Q: The target is a DUF3168 domain-containing protein, or possibly one domain of it: MWYSALDYLKKQLETALEVKTFIGIKRPPNTKDYPFIALTPVEFYETEDKKIMKVSMPFGIVSKSNDPAEGTHELLNFLSKIEKILDNNQRFEHFQIEEEKFSIHDLNIREPYYSMEFIFLISAPKLPPALEE

The starting design is a 68-residue minibinder: MSEEKEIKIKLYIEPDDEYIYVLIFFNGKEIYRRYPINGDLKKAFKKAQDKGFEIIIKLLEEWKKENQ

Predicted starting complex, target first:
């Protein structure tokens, strides 16, 4: 169930950005894996009417610039492309991306490699009441 | 032998009910900002994100000048 949501987003991201997208908990990526995106579930919980998966999405690029500010600008442009893809896929199957509760963490620069972490929520409805009745 | 430096910026951009908080730690500096939501969380988050990234870019430009 939750894996199909991550697999769907992996396919959307890989198609649009042509960047390898991994699913699951992963050791820090080797430099040979750059550019990359990862989709790692880090928390599961429920509200009154929804099931929630919190997803950690670290991502990284390679920049040809020797200026860390410019390389960071390139990374931020890449984040903007990711955000647009998530906006275009807010609802798919019975899943929904909850953009109201997201955060951005940590910038790491080890030239030419740049990375950052984006965190968001995916929700699914609890069991449909109509099927139970 | 020249070694490549690693730059880490601790960055947190997170909402609560009233504000988007931006917290940045870099090179011994701690920068804290908060931005009111004013009823539109998505718009407020984007604004805070843009402001936080602007600060980071300036910090990196200053760092480069000091480490040339």
């Amino acid at each position: 169930m939750w894996y199909s949501a991550l697999d769907y987003l992996k396919k959307q991201l890989e198609t649009a950005l042509e960047v390898k997208t991994f699913i699951g908990i992963k050791r820090p990526p080797n430099t040979k894996d750059y550019p990359f995106i990862a989709l790692t579930p880090v928390e599961f919980y429920e509200t009154e009417d929804k099931k929630i998966m919190k997803v950690s999405m670290p991502f990284g690029i390679v920049s040809k610039s020797n200026d860390p500010a410019e390389g960071t600008h390139e990374l931020l442009n890449f984040l903007s492309k990711i955000e647009k893809i998530l906006d275009n896929n807010q609802r798919f199957e019975h899943f929904q991306i909850e953009e109201e509760k997201f955060s951005i963490h940590d910038l790491n620069i080890r030239e030419p490699y740049y990375s950052m972490e984006f965190i968001f929520l995916i929700s699914a409805p609890k069991l449909p009441p109509a099927l139970e009745e | 032998m020249s070694e490549e430096k690693e730059i880490k910026i601790k960055l947190y951009i997170e909402p609560d009910d009233e504000y988007i908080y931006v917290l940045i730690f870099f090179n011994g500096k701690e920068i804290y900002r908060r931005y009111p939501i004013n009823g539109d969380l998505k718009k407020a988050f984007k604004k805070a994100q843009d402001k936080g990234f602007e600060i980071i870019i300036k910090l990196l430009e200053e760092w480069k000048k000091e480490n040339q």

How does it sit?

A: The binder's first strand pairs with a target strand, making backbone hydrogen bonds from Ile7, Ile9, Leu11 and Ile13 to the target's Ile109, Leu107, Asp106 and Ile104. Alongside, the binder's helix lays Phe45, Phe53, Ile57 and Leu60 against a largely nonpolar surface, with salt bridges around the edges. All structures and outcomes here are computed predictions, untested by experiment.

Q: What does K8N do in the binder's first strand?

A: Predicted binding stays about the same. Lys8 rests against the target's Asn108, while the shorter asparagine only grazes it and Leu107, suggesting that this contact contributes little. Lys8 stays.

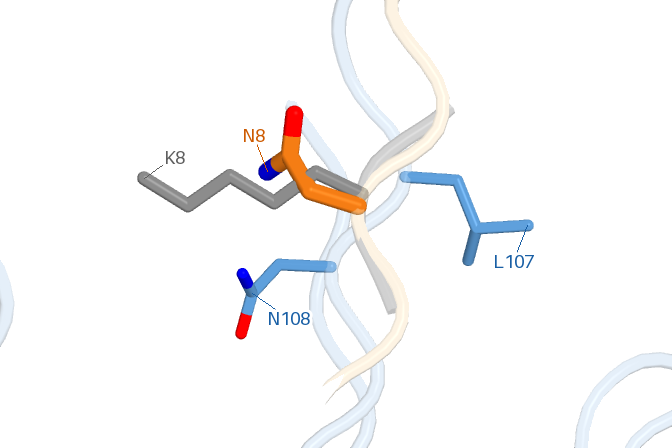
K8N near the target's Leu107 and Asn108, with the old side chain gray, the new one orange and target residues blue. In every panel, a dashed line is a polar contact in that particular model; the text follows the consensus of the predictions, so the two can differ.

Q: What about L11Q in the strand with I56N in the helix?

A: The pair is predicted to weaken binding greatly. Leu11 makes a backbone hydrogen bond to the target's Asp106, and Ile56 lightly brushes Thr72 and Leu107. The variant cannot be placed reliably, so its contacts are unknown. Making two nonpolar positions polar may disturb the fold or the interface, and neither substitution is kept.

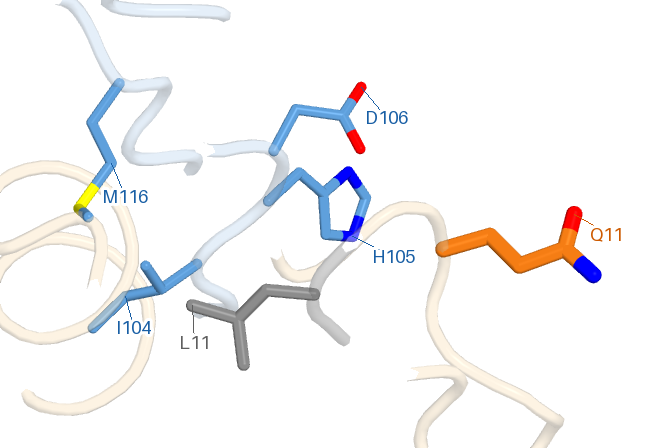
L11Q, overlaid on the earlier design's pose, beside the target's Ile104, His105, Asp106 and Met116.

Q: And E4S, in the binder's opening loop?

A: It leaves predicted binding essentially unchanged and is set aside. Glu4 skims the target's Glu111 and serine skims Arg110, so neither has much of a hold.

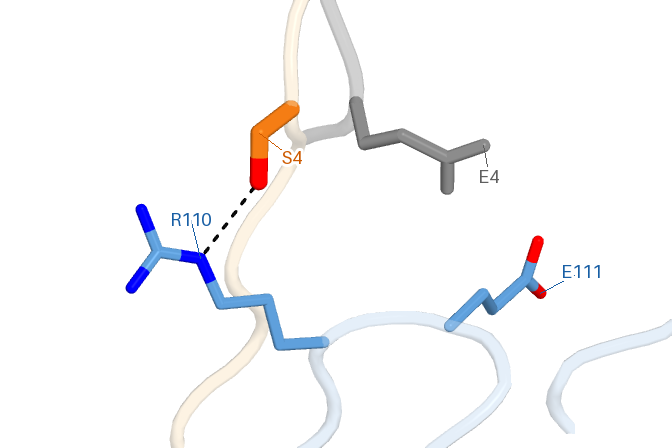
E4S near the target's Arg110 and Glu111.

Q: How do the strand substitutions K10Y and I13F fare?

A: Together they are predicted to weaken binding, so both are dropped. Tyr10, like the lysine, hardly reaches the target's Asp106. Phe13 still leans on the target's Ile104 but lacks isoleucine's backbone hydrogen bond to it. The ring may disturb strand pairing, though its effect is not isolated.

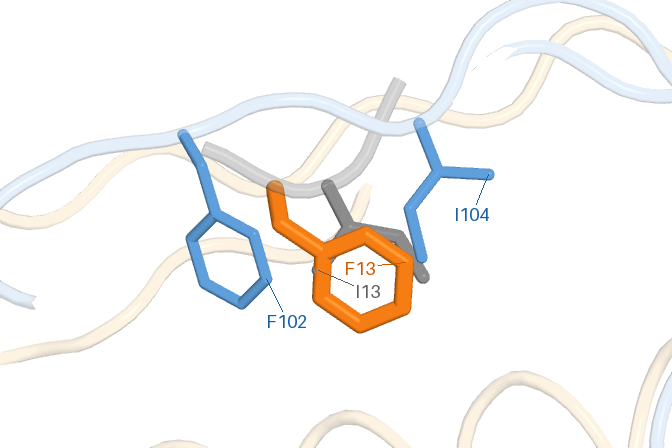
I13F beside the target's Phe102 and Ile104.

Q: What happens with L11Y?

A: Binding is predicted to weaken. The backbone hydrogen bond at position 11 moves from the target's Asp106 to His105, hinting that tyrosine fits only with some distortion of the pairing. The working design retains leucine.

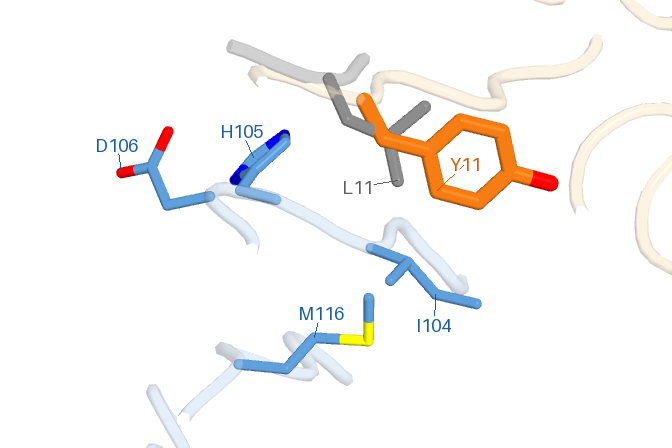
L11Y with the target's Ile104, His105, Asp106 and Met116.

Q: Suppose the strand takes E6L and E14T?

A: This variant is predicted to weaken binding and is not adopted. Glu6 gives up its salt bridge to the target's Arg110, with leucine lying against Asp106 instead. Thr14 keeps neither Glu14's contact with the target's Ser103 nor its hydrogen bond to His105. The binder also slides: its Lys5 replaces Ile7 as the backbone partner of Ile109, and its Glu4 reaches Asn108.

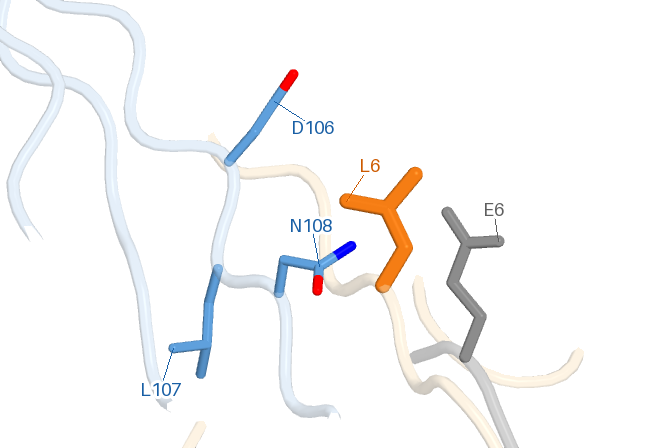
E6L near the target's Asp106, Leu107 and Asn108, with the old binder overlaid on the new pose.

Q: What about F45I and Q49H in the helix?

A: There is little predicted change in binding. Ile45 loses the ring's contacts with the target's Phe102 and Ile104, while His49 hydrogen-bonds to His105 in place of Gln49's partner, Glu83. The binder's Leu11 also engages His105, and its Lys42 loses a salt bridge to Asp87. Gains may offset losses, and the working design stands.

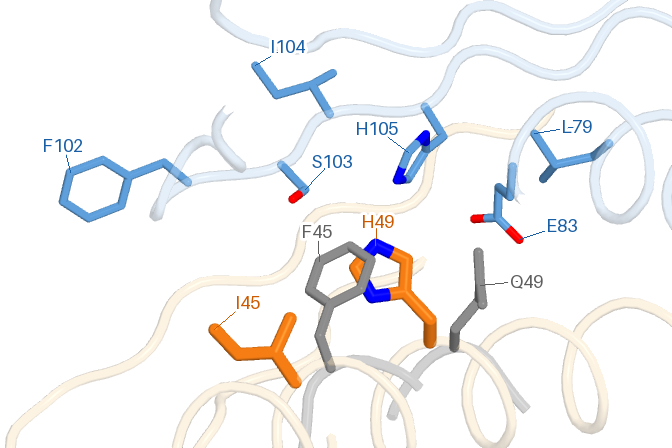
Q49H and F45I among the target's Leu79, Glu83, Phe102, Ile104 and His105.

Q: Does Y12I in the strand matter?

A: Hardly, as far as predicted binding goes. Tyr12 lies against the target's His105, whereas isoleucine makes only glancing contact with it and Ile104. The ring seems dispensable, but remains.

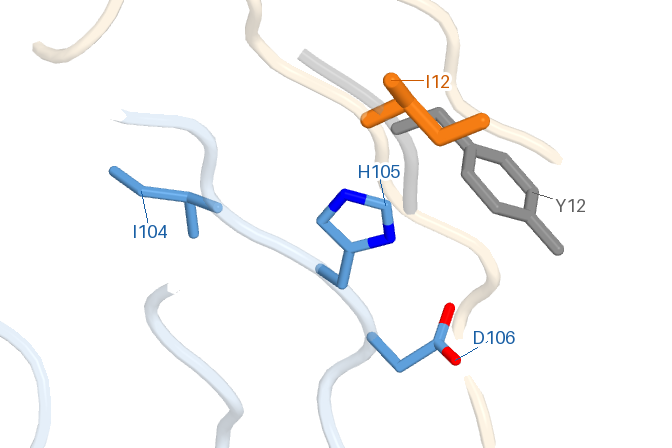
Y12I near the target's Ile104, His105 and Asp106.

Q: What if E6L comes with E61P in the helix?

A: That combination is predicted to weaken binding sharply and is discarded. No dependable bound arrangement emerges. Leucine cannot form Glu6's salt bridge to the target's Arg110. Glu61 only brushes the target's Ala69, but proline lacks the backbone NH that helical hydrogen bonding uses, so it may damage the binder's own structure.

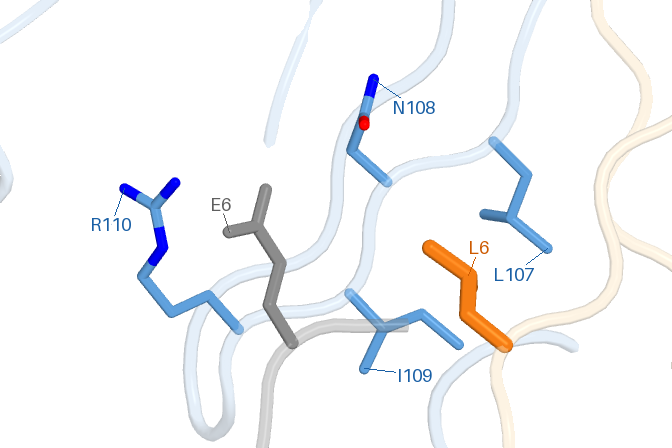
E6L, overlaid on the earlier design's pose, near the target's Leu107, Asn108, Ile109 and Arg110.

Q: How about E14P in the strand with L60I in the helix?

A: These are predicted to weaken binding, and neither is retained. Pro14 loses the glutamate's contacts with the target's Ser103 and His105. Ile60 keeps leucine's contacts with Pro68, Thr72 and Ile109 but misses Ala69. The binder slides again, its Lys5 taking over from Ile7. Proline suits strands poorly and isoleucine favors helices less than leucine does, so either could contribute.

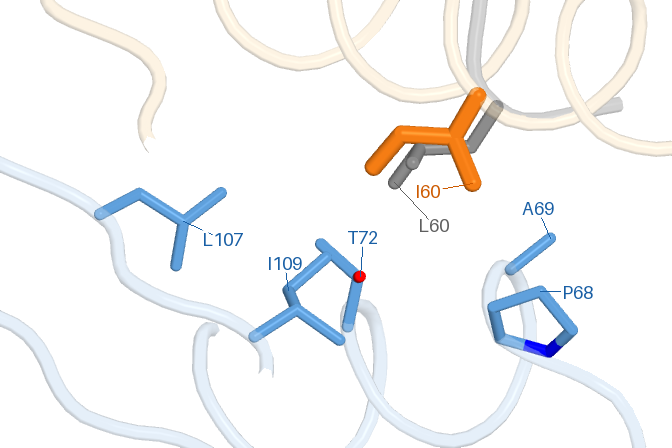
L60I among the target's Pro68, Ala69, Thr72, Leu107 and Ile109.

Q: What does L11N give?

A: Predicted binding holds roughly level, so leucine stays. Asn11 preserves the backbone bond to the target's Asp106, touches His105, and hydrogen-bonds through its side chain to the backbone of Ile104, Asp106 and Leu107. These bonds may merely repay the cost of taking an amide out of water.

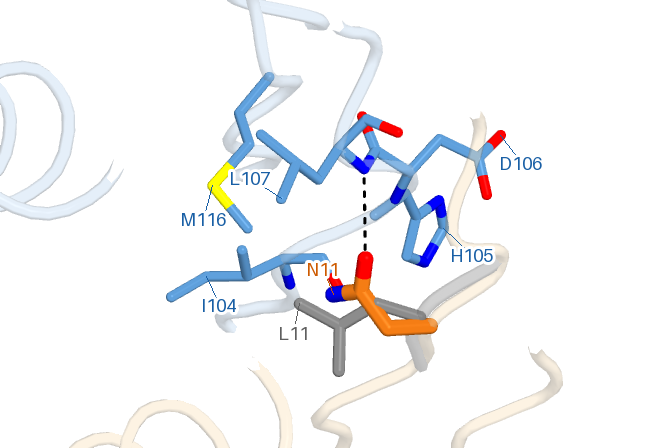
L11N with the target's Ile104, His105, Asp106, Leu107 and Met116.

Q: And I13K in the strand with Q49V in the helix?

A: They make no appreciable difference to predicted binding and are not carried forward. The binder slides, with Lys13 pairing with the target's Phe102 instead of Ile104 and hydrogen-bonding to the Glu100 backbone. Val49 loses the bond to Glu83 and only grazes Leu76, Leu79 and Ile104. Binder Lys5 again displaces Ile7, so this slippage is not necessarily costly.

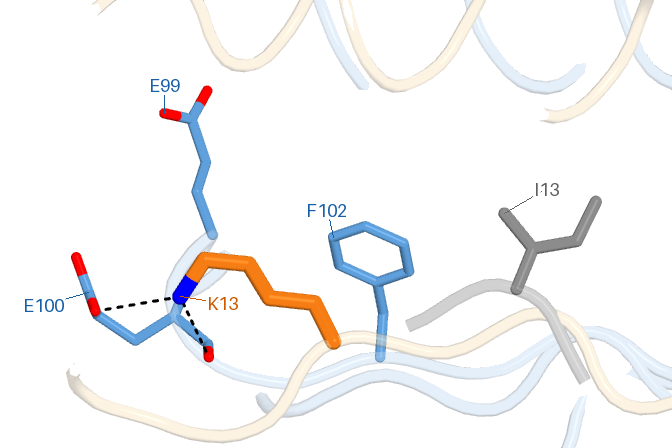
I13K near the target's Glu99, Glu100 and Phe102, with the old binder overlaid on the new pose.

Q: What is the effect of L11F?

A: It is predicted to strengthen binding, and joins the working design. Phe11 keeps the backbone bond to the target's Asp106 and nestles against Ile104, His105, Asp106, Leu107 and Met116. The binder's Lys5 also gains a salt bridge to Glu111. The ring probably fills this partly nonpolar space better than leucine, while tyrosine's extra hydroxyl may be hard to accommodate.

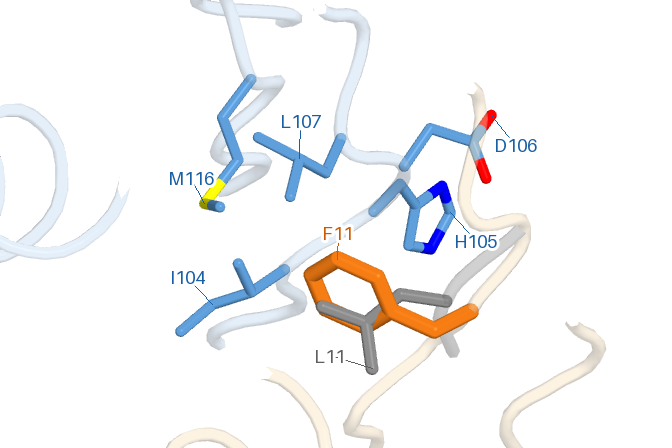
L11F with the target's Ile104, His105, Asp106, Leu107 and Met116.

Q: What about I7Y, earlier in that strand?

A: It is predicted to weaken binding substantially, so Ile7 remains. Tyrosine retains isoleucine's contacts with the target's Pro68 and Ile109, including the backbone bond. Elsewhere, binder Lys8 gains contact with Asn108 and Lys5 loses its salt bridge to Glu111. Crowding is possible, but the contacts do not explain so large a loss.

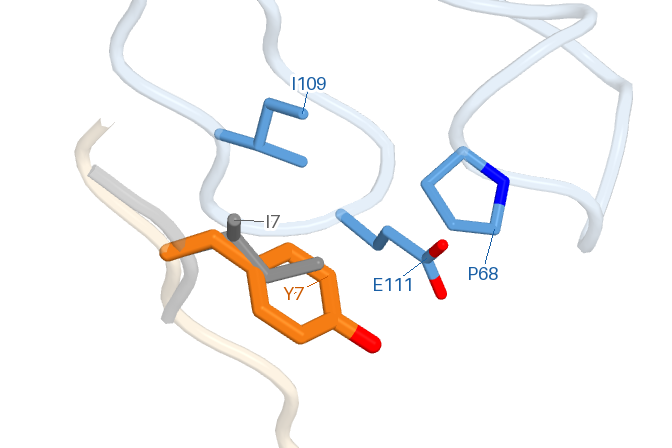
I7Y beside the target's Pro68, Ile109 and Glu111.

Q: How does E4K in the loop fare with L41I in the helix?

A: The pair is predicted to strengthen binding, and both enter the working design. Neither glutamate nor lysine at position 4 engages the target consistently, and Ile41 rests against the target's Glu100 as leucine does. The contacts leave the gain unexplained, and neither substitution can be credited alone.

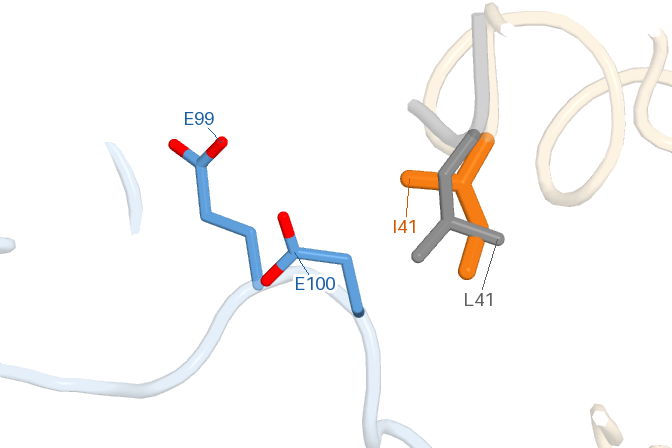
L41I near the target's Glu99 and Glu100.

Q: What about E6K in the strand with K64T in the helix?

A: Binding is predicted to strengthen, and both are kept. Yet Lys6 replaces a salt bridge to the target's Arg110 with neighboring positive charges, and Thr64 gives up the bridge to Asp67, only brushing it and Pro68. Binder Lys42 also loses its bridge to Asp87. Meanwhile, binder Lys5 gains contact with Pro68 and a hydrogen bond from its backbone to Glu111. Better seating of that loop may outweigh the losses, though the two substitutions' effects cannot be separated.

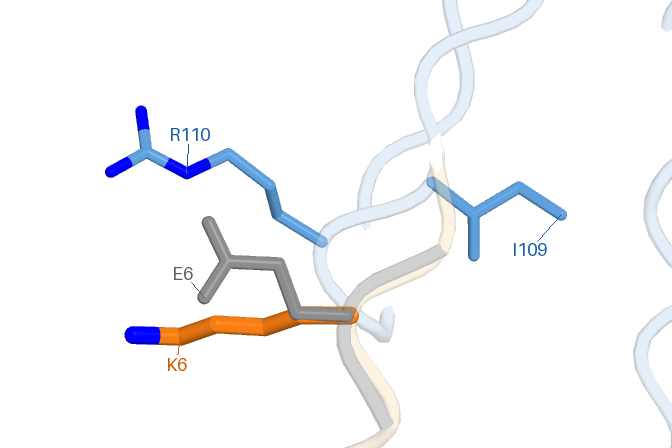
E6K beside the target's Ile109 and Arg110.

Q: Which design is best overall?

A: The one carrying E4K, E6K, L11F, L41I and K64T, which has a confidently modelled interface and is predicted to bind far more strongly than the start: MSEKKKIKIKFYIEPDDEYIYVLIFFNGKEIYRRYPINGDIKKAFKKAQDKGFEIIIKLLEEWTKENQ

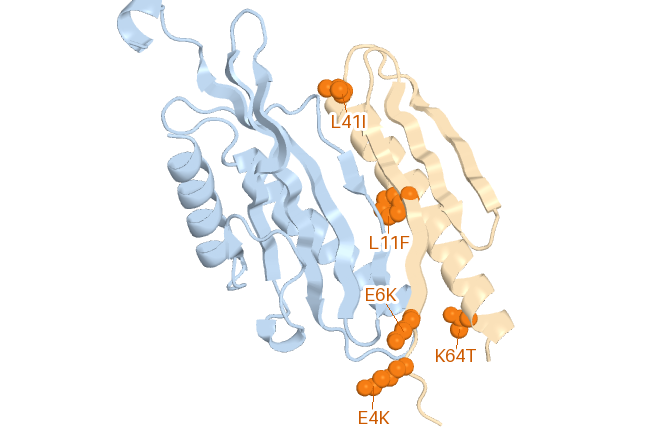
The whole final complex, with the target pale blue, the binder pale orange and side chains that differ from the start as orange spheres.

Q: What does this target want from a binder?

A: The predictions favor a strand whose positions 7, 9, 11 and 13 pair with the target's backbone from Ile109 to Ile104. They prefer isoleucine to tyrosine at 7, and phenylalanine at 11, reaching toward the target's Leu107 and Met116. Ahead of the strand, binder Lys5 holds the target's Pro68 and Glu111.

On the binder's helix, the favored design keeps nonpolar Phe53, Ile57 and Leu60 against the target's Pro68, Ala69, Thr72, Leu76 and Leu79, although these are never varied alone. Its Phe45 covers the target's Phe102, and its polar Gln49 and Lys42 meet Glu83 and Glu99. Binder positions 4, 8 and 12 appear tolerant, and the salt bridges from 6 and 64 appear expendable.

The predictions argue against tyrosine at 7 or 11. With less certainty, because these changes come in pairs, they also disfavor proline in the strand or helix, replacing Glu14, a ring at 13, and making 11 and 56 polar together.